Binding this site on a type III secretion protein from Pseudomonadota means covering aromatic and aliphatic side chains that lie among charged ones on a helical surface. A binder has to shield the nonpolar groups from water without burying charges unpaired.

The target sequence is: MRRVFNVIDRGIANSPTNTETAPDNSIEAIQGTWAQALRCDFGRTRDAMLCRLAETTQELAHQYPNDAKVLLWNGIVLTGYAKSLGGLCALQFQAHAKASLERAIALAPNDGAAYLYLGLLYDHSPAAPYGFGDENIARSLLEQGLKLTLNSAEQLRRA

The starting design is a minibinder of 63 residues: MKTLEEYFENFKPTDMKDLVERLSELIEEYKEENGGDPEDVTEDEIIELLYKRLKYFWKNSPF

Structure prediction before any mutation:
């Protein structure tokens, strides 16, 4: 197997590249816990799952700041956690989710998922000055995200 | 004849990616059952329906 990195220059460590990606099983665990939270009927158990999941995704996003999938899932989880908190407490987590999703889009502009969740944030957040809510921006993001996602699903069906 | 909205009423996806993959299947089933040429349902109509369904899902999600 051939490495993508230039590993020939091993004489001196260049520590702050931040090009590393999270292990696939880390993302799969987040996705699994998220799906469990969506199906959970017990509010206290669900809120505890979201709280721990938000801690995990924030730590992962700090550790892998240029991994688009990590940034996507951090944005998704923080969106759900903010919704579970509600009220004014949610506003800072909505802002953090927005930033994470914007970075995910910048890194992977053809992945529709980040557009979908960012659109949901613009639809749900209070309008200025308390939040960043805007129905027109929300609609544009959701339409773009749906178009990108439907194109990907169509390509899968053709195979 | 059922509408696309009626097909979606009992659909409760676990995440957004699963929703879109399943929606492609549901749209094809709808077209076949309703005697429609697949071209009878425009992309804009699909996008509008999915937009409404995503907002409904998010508003009514447990969190």
């Amino acid at each position: 197997m051939r490495r993508v990195f230039n590993v020939i220059d091993r004489g001196i460590a260049n520590s702050p590249t931040n090009t590393e990606t999270a292990p696939d099983n880390s993302i799969e665990a987040i996705q699994g816990t998220w799906a469990q939270a969506l199906r959970c009927d017990f509010g206290r158990t669900r809120d505890a799952m979201l709280c721990r999941l938000a801690e995990t995704t924030q730590e992962l996003a700090h550790q892998y700041p240029n991994d688009a999938k990590v940034l996507l899932w951090n944005g998704i989880v923080l969106t759900g956690y903010a919704k579970s908190l509600g009220g004014l407490c949610a506003l800072q987590f909505q802002a953090h989710a927005k930033a994470s999703l914007e970075r995910a889009i910048a890194l992977a502009p053809n992945d529709g998922a980040a557009y979908l969740y960012l659109g949901l944030l613009y639809d749900h957040s209070p309008a200025a000055p308390y939040g960043f809510g805007d129905e027109n921006i929300a609609r544009s993001l959701l339409e773009q995200g749906l178009k990108l996602t439907l194109n990907s699903a169509e390509q899968l069906r053709r195979a | 004849m059922k509408t696309l909205e009626e097909y979606f009423e009992n659909f409760k996806p676990t995440d957004m990616k699963d929703l879109v993959e399943r929606l492609s299947e549901l749209i094809e089933e709808y077209k076949e059952e309703n005697g429609g040429d697949p071209e009878d349902v425009t992309e804009d109509e699909i996008i509008e329906l999915l937009y409404k369904r995503l907002k409904y899902f998010w508003k009514n999600s447990p969190f």

Every effect on binding described here rests on a computed assessment of a modelled structure, and none on experiment. Each variant carries substitutions in the binder and is compared with the template, the best design up to that point.

In this model, D15→A, E21→V and E48→L together appear to leave the binder worse at binding the target. Loop residue D15 and helix 2 residue E21 have no lasting partner in the template, whereas E48 in helix 3 forms a salt bridge with target R139. Leucine cannot keep that pairing, a plausible cost, but the variant has no reliable placement on the target.

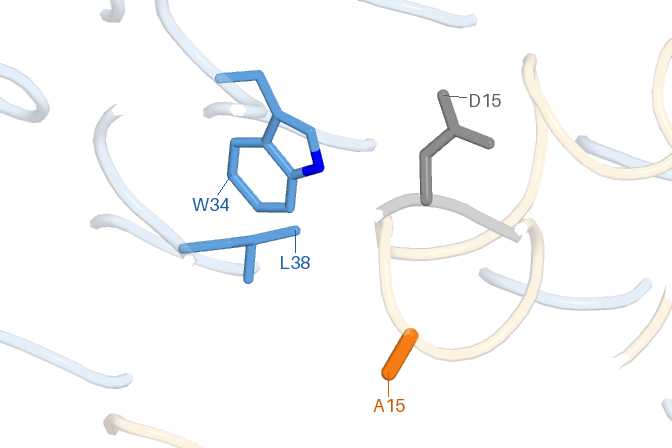
D15→A is overlaid on the template's pose near target W34 and L38, with the old side chain gray, the new one orange and target residues blue. Dashes in these pictures mark polar contacts in a single prediction; a bond that most other predictions lack is treated as absent in the text.

As far as predicted binding goes, combining V20→I, Y51→Q and F63→E is detrimental. In the template, V20 meets target T149, Y51 lies against target R139 and L142, and the terminal F63 nestles among target W34, A37, L38, R46, L50 and G80. The new binding mode is uncertain, though a carboxylate probably suits that largely nonpolar pocket poorly.

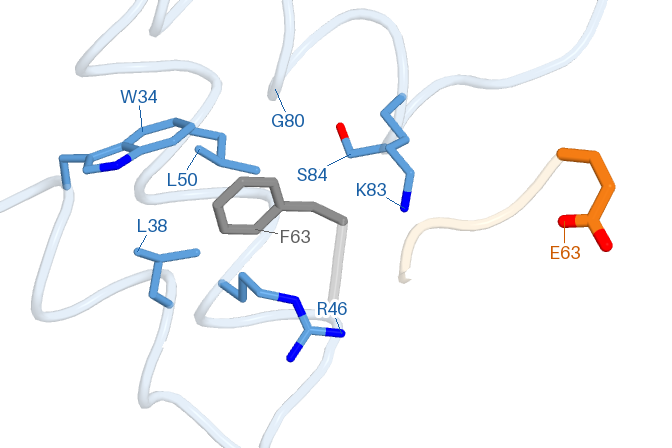
F63→E is overlaid on the template's pose among target W34, L38, R46 and L50.

When S24→I is introduced in helix 2, the predicted complex is about as tight as before. Serine only grazes target L150, A153 and R157, while isoleucine packs against L150 and A153. A lost backbone hydrogen bond between binder P62 and target R46 may offset that gain, and the substitution is not kept.

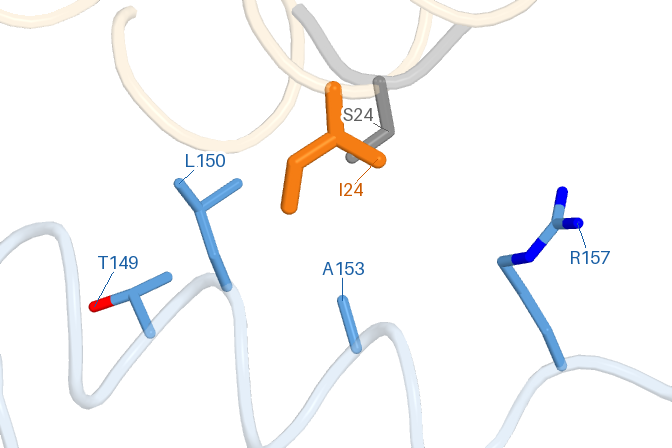
S24→I is shown with target T149, L150, A153 and R157.

In this model, K17→L, E28→F and K59→R appear to make a better binder, which becomes the template. In helix 2, L17 reaches target W73 where lysine had no steady partner, while F28 gives up the glutamate's salt bridge to target R157. In helix 3, R59 replaces a glancing contact with target K83 by a salt bridge to target D123. The gains presumably outweigh the loss, but no single substitution can be credited.

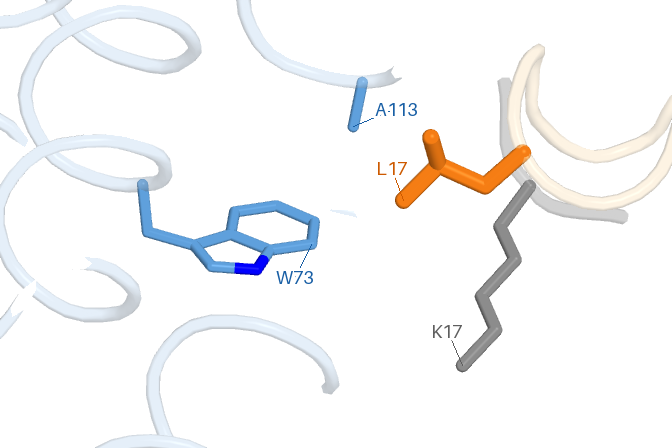
K17→L is shown beside target W73 and A113.

For binding the target, L17→E, V20→I and L54→R are jointly predicted to be detrimental. E17 loses target W73, and I20 stays on target T149. Position 54 in helix 3 trades light contact with target leucines for salt bridges to target D123 and E135. The binder shifts and its K55 loses D123, suggesting that the arginine competes for an acid that is already paired.

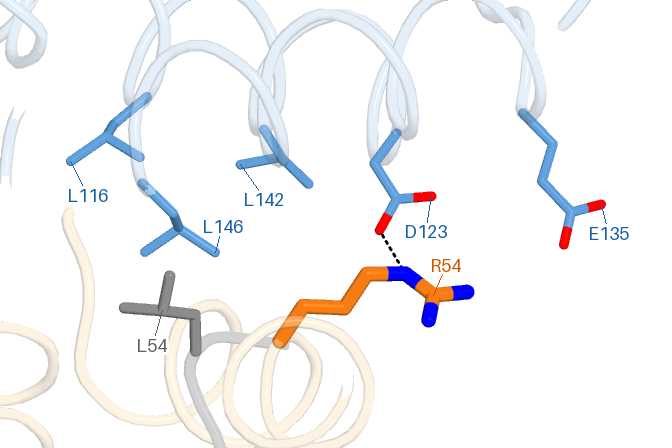
L54→R is shown with target L116, D123, E135, L142 and L146.

When S24→T, I47→V and F63→A are introduced, the modelled complex is weaker. S24 has no steady contact in this template, but I47 in helix 3 rests on target E143, L146 and K147, and F63 fills its pocket. Shortening both probably sacrifices nonpolar burial, although the variant's geometry is too uncertain to confirm it.

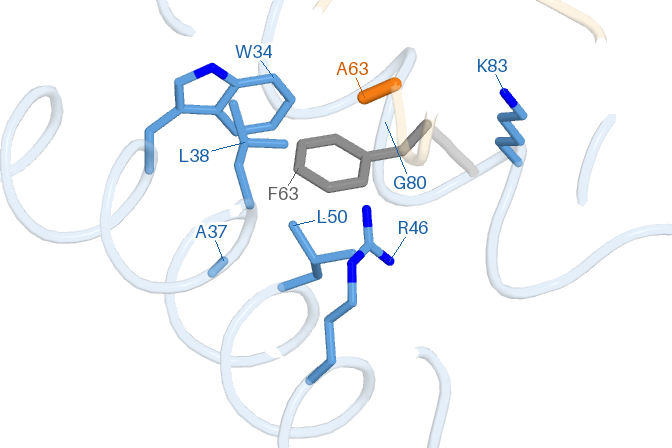
F63→A is shown among target W34, A37, L38, R46 and L50.

In the calculation, E48→Q, P62→A and F63→V appear to leave a poorer binder, with no dependable pose. Glutamine lacks the charge that pairs with target R139, and valine offers the terminal pocket less surface. P62 only brushes target R46, K83 and S84, but its rigid ring may help position the tail.

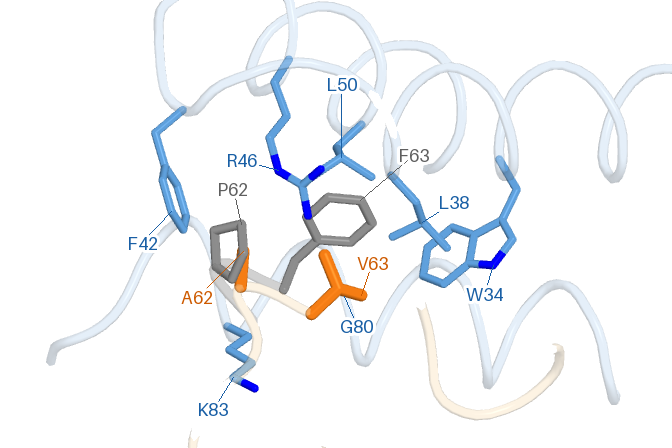
F63→V and P62→A are shown near target W34, L38, F42, R46 and K83.

As far as computed binding goes, F63→A alone is detrimental. Alanine keeps none of the ring's steady contacts in the pocket around target W34 and L38. This isolates a contribution from the terminal side chain, most likely through hydrophobic burial.

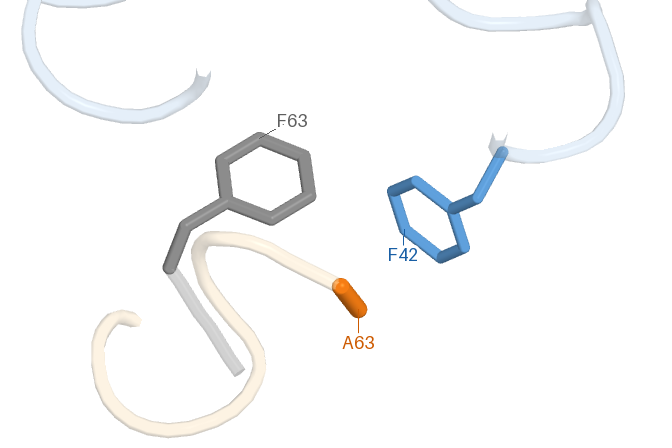
F63→A is shown near target F42, with the template overlaid on the new pose.

When T14→E is introduced in the loop before helix 2, the predicted complex is weaker. Threonine makes only marginal contact with target L38, and the variant cannot be placed with confidence. The contacts do not explain the loss.

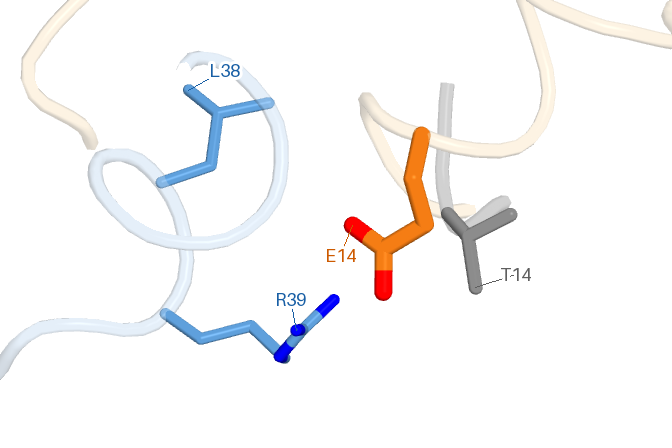
T14→E is shown beside target L38 and R39.

In this model, K31→L, E43→K and F63→I appear to leave binding no better or worse, so the template stands. Position 31 remains unengaged. In helix 3, where E43 skimmed target K147, K43 lies against target L150 and hydrogen-bonds to target N151. I63 retains only target W34 and L38 from the pocket, so either a bulky aliphatic group suffices there or K43 compensates.

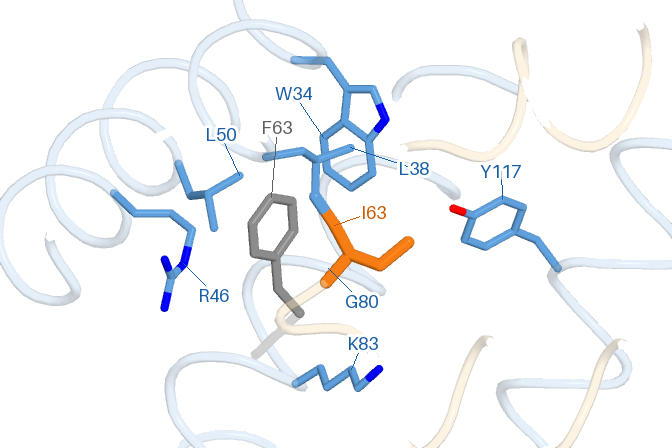
F63→I is shown among target W34, L38, R46, L50 and Y117.

In terms of predicted binding, the set L17→E, L50→F and P62→E is detrimental. Binder F50 adds target L116 to its position's contact with target L146, but E17 loses target W73 and E62 merely grazes target L38. The pose moves, and binder F63 parts from target W34 and A37. These lost nonpolar contacts may outweigh the gain in helix 3.

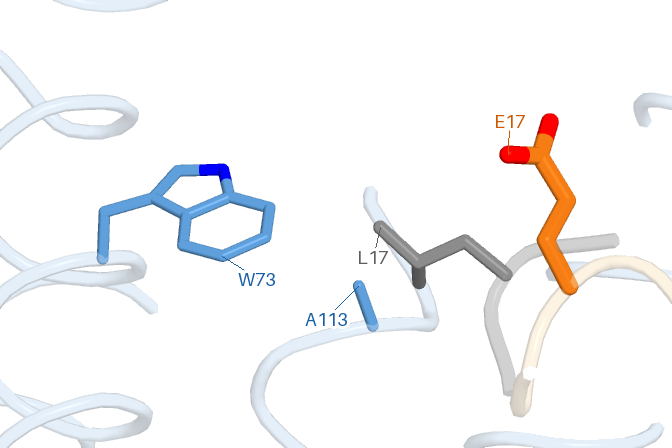
L17→E is shown beside target W73 and A113.

When I47→N, Y51→F and K55→E are introduced along helix 3, the computed complex is far weaker. No trustworthy pose emerges, so any explanation rests on the template. Asparagine would set a polar amide against target L146, phenylalanine removes the hydroxyl from the ring lying on target R139, and glutamate would face like charge at target D123, formerly the salt-bridge partner of K55.

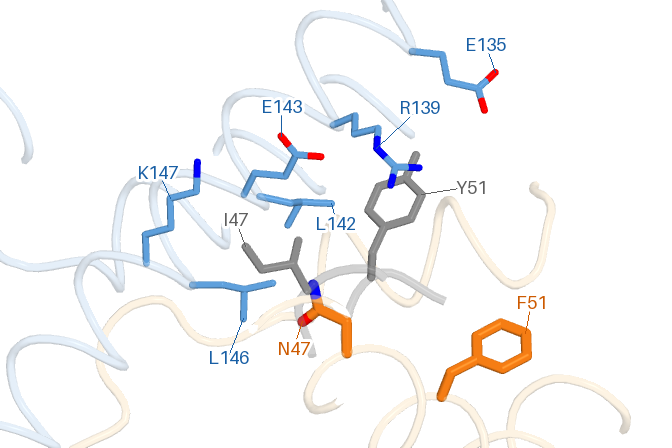
I47→N and Y51→F are overlaid on the template's pose near target R139, L142, E143 and L146.

In this model, S24→I on the current template appears to leave the binder far better at binding the target, and it is carried forward. Isoleucine packs against target T149 and L150 where serine had no steady contact. Binder V20 also gains target L146, and binder W58 gains a hydrogen bond to target D123. The same substitution is neutral in the starting design, so its benefit seems to depend on the changes at positions 17, 28 and 59, perhaps on F28 one helical turn away.

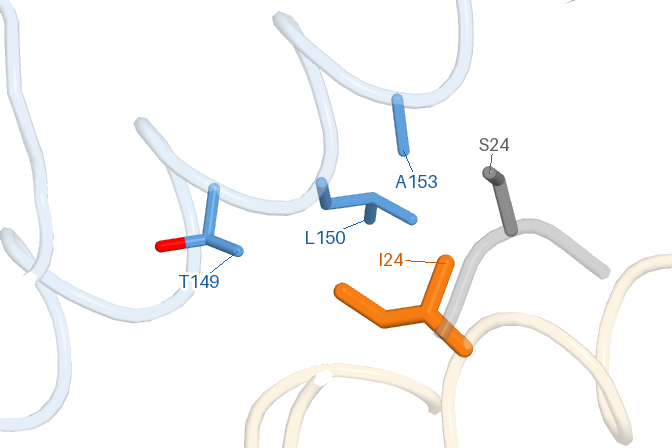
S24→I is shown with target T149, L150 and A153, with the template overlaid on the new pose.

As far as modelled binding goes, N10→E is detrimental. Neither side chain at this loop position engages the target. The hydrogen bond from binder W58 to target D123 disappears, but the contacts offer no direct link to the substitution.

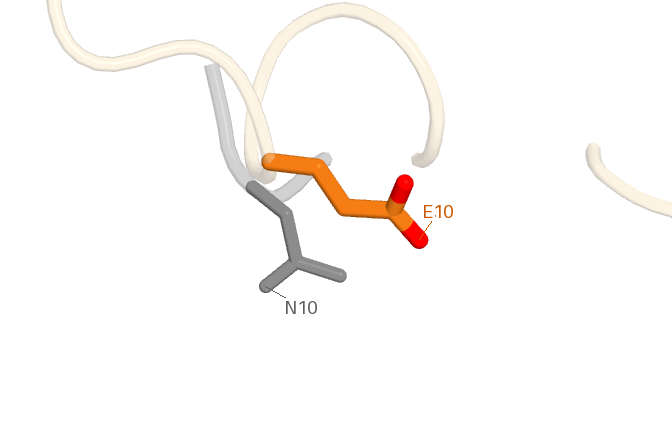
N10→E is shown with no target residue near enough to draw.

When E43→D, E48→L and Y51→D are introduced, the predicted complex is much weaker and its arrangement unresolved. E43 is peripheral, but E48 and Y51 both engage target R139 in the template. Removing the salt bridge along with the aromatic cover over target L142 is the likely cost.

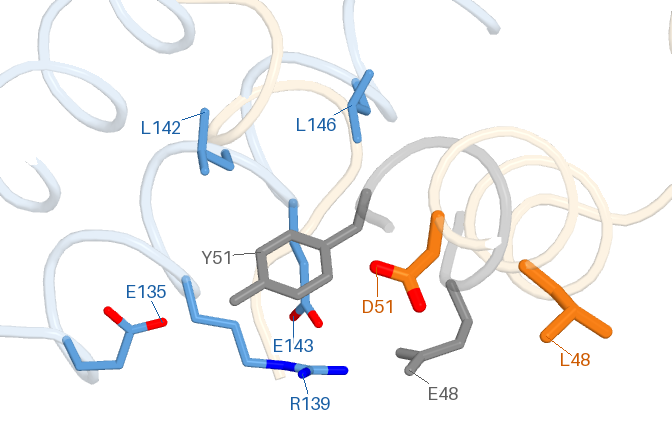
Y51→D and E48→L are overlaid on the template's pose near target R139, L142 and E143.

In this model, V20→H alone appears to make the binder far worse. Valine sits among target L116, L146 and T149, whereas histidine keeps only T149, adding a hydrogen bond to it. The binder shifts, its M16 leaving target L120 and its L17 leaving target A113 and Y117. The imidazole is probably too large and polar for this recess.

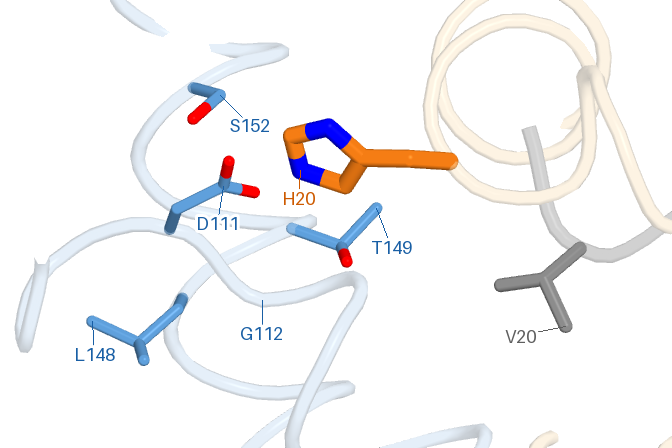
V20→H is shown near target D111, G112, L148, T149 and S152, with the template overlaid on the new pose.

For predicted binding, T14→E on the current template is neutral and is not retained. Threonine brushes target L38, and glutamate is just as loosely associated with target A35 and L38. These faint contacts do not explain why the earlier template tolerates it less well.

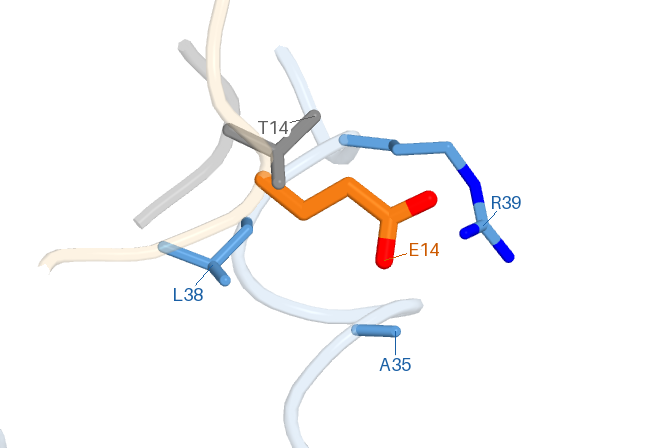
T14→E is shown beside target A35, L38 and R39.

When E9→D, M16→A and E32→D are introduced, the modelled complex is tighter, and all three are kept. Position 9 in helix 1 stays unengaged, and D32 preserves the glutamate's salt bridge to target R157. A16 gives up methionine's contact with target L120 but still rests on target Y117, now with a backbone hydrogen bond. Binder T14 gains another to target W34. The smaller side chain may let the backbone approach more closely, although its effect is not isolated.

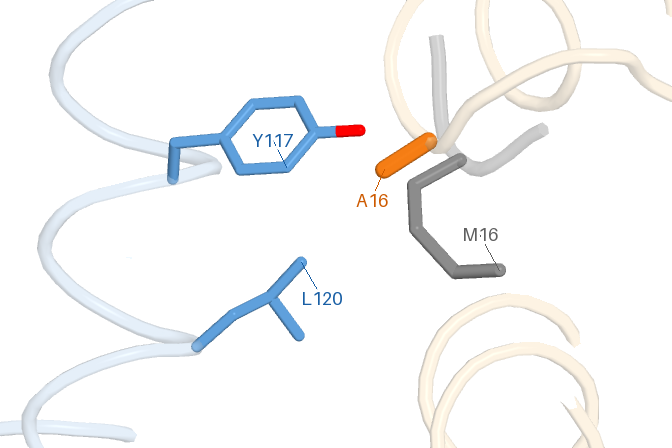
M16→A is shown beside target Y117 and L120.

This variant is the best design overall and is predicted to bind far better than the start. It carries E9→D, M16→A, K17→L, S24→I, E28→F, E32→D and K59→R.

Its sequence is: MKTLEEYFDNFKPTDALDLVERLIELIFEYKDENGGDPEDVTEDEIIELLYKRLKYFWRNSPF

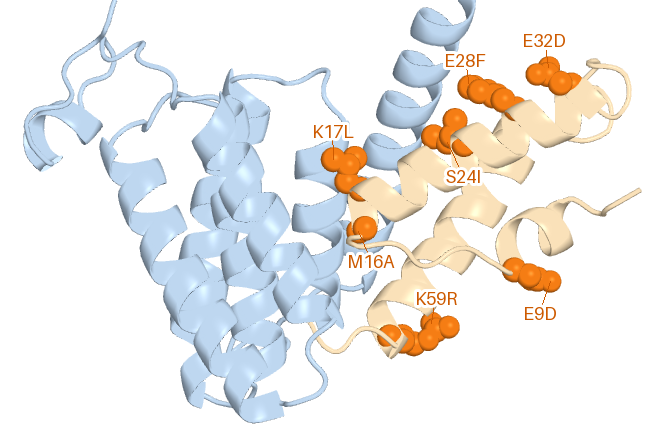
The final complex shows the target in pale blue and the binder in pale orange, with side chains that differ from the start as orange spheres.

The predictions favor a nonpolar face on binder helix 2. This means a compact V20 among target L116, L146 and T149, and I24 on target T149 and L150, the clearest single gain, though one that depends on its background. With less direct support, A16 suits target Y117, L17 meets target A113, and F28 ultimately lies on target A153, E154 and R157.

On helix 3, the favored pattern places I47 and Y51 over target L146 and L142, flanked by an acid at 48 for target R139 and a base at 55 for target D123. Binder W58, never varied, covers target T79, K83, L120 and H124. Position 63 calls for a bulky hydrophobic side chain against target W34 and L38. The predictions disfavor histidine at 20 and alanine at 63, as well as combinations that put glutamate at 17, make 47 or 51 small and polar, or remove the flanking charge pairs.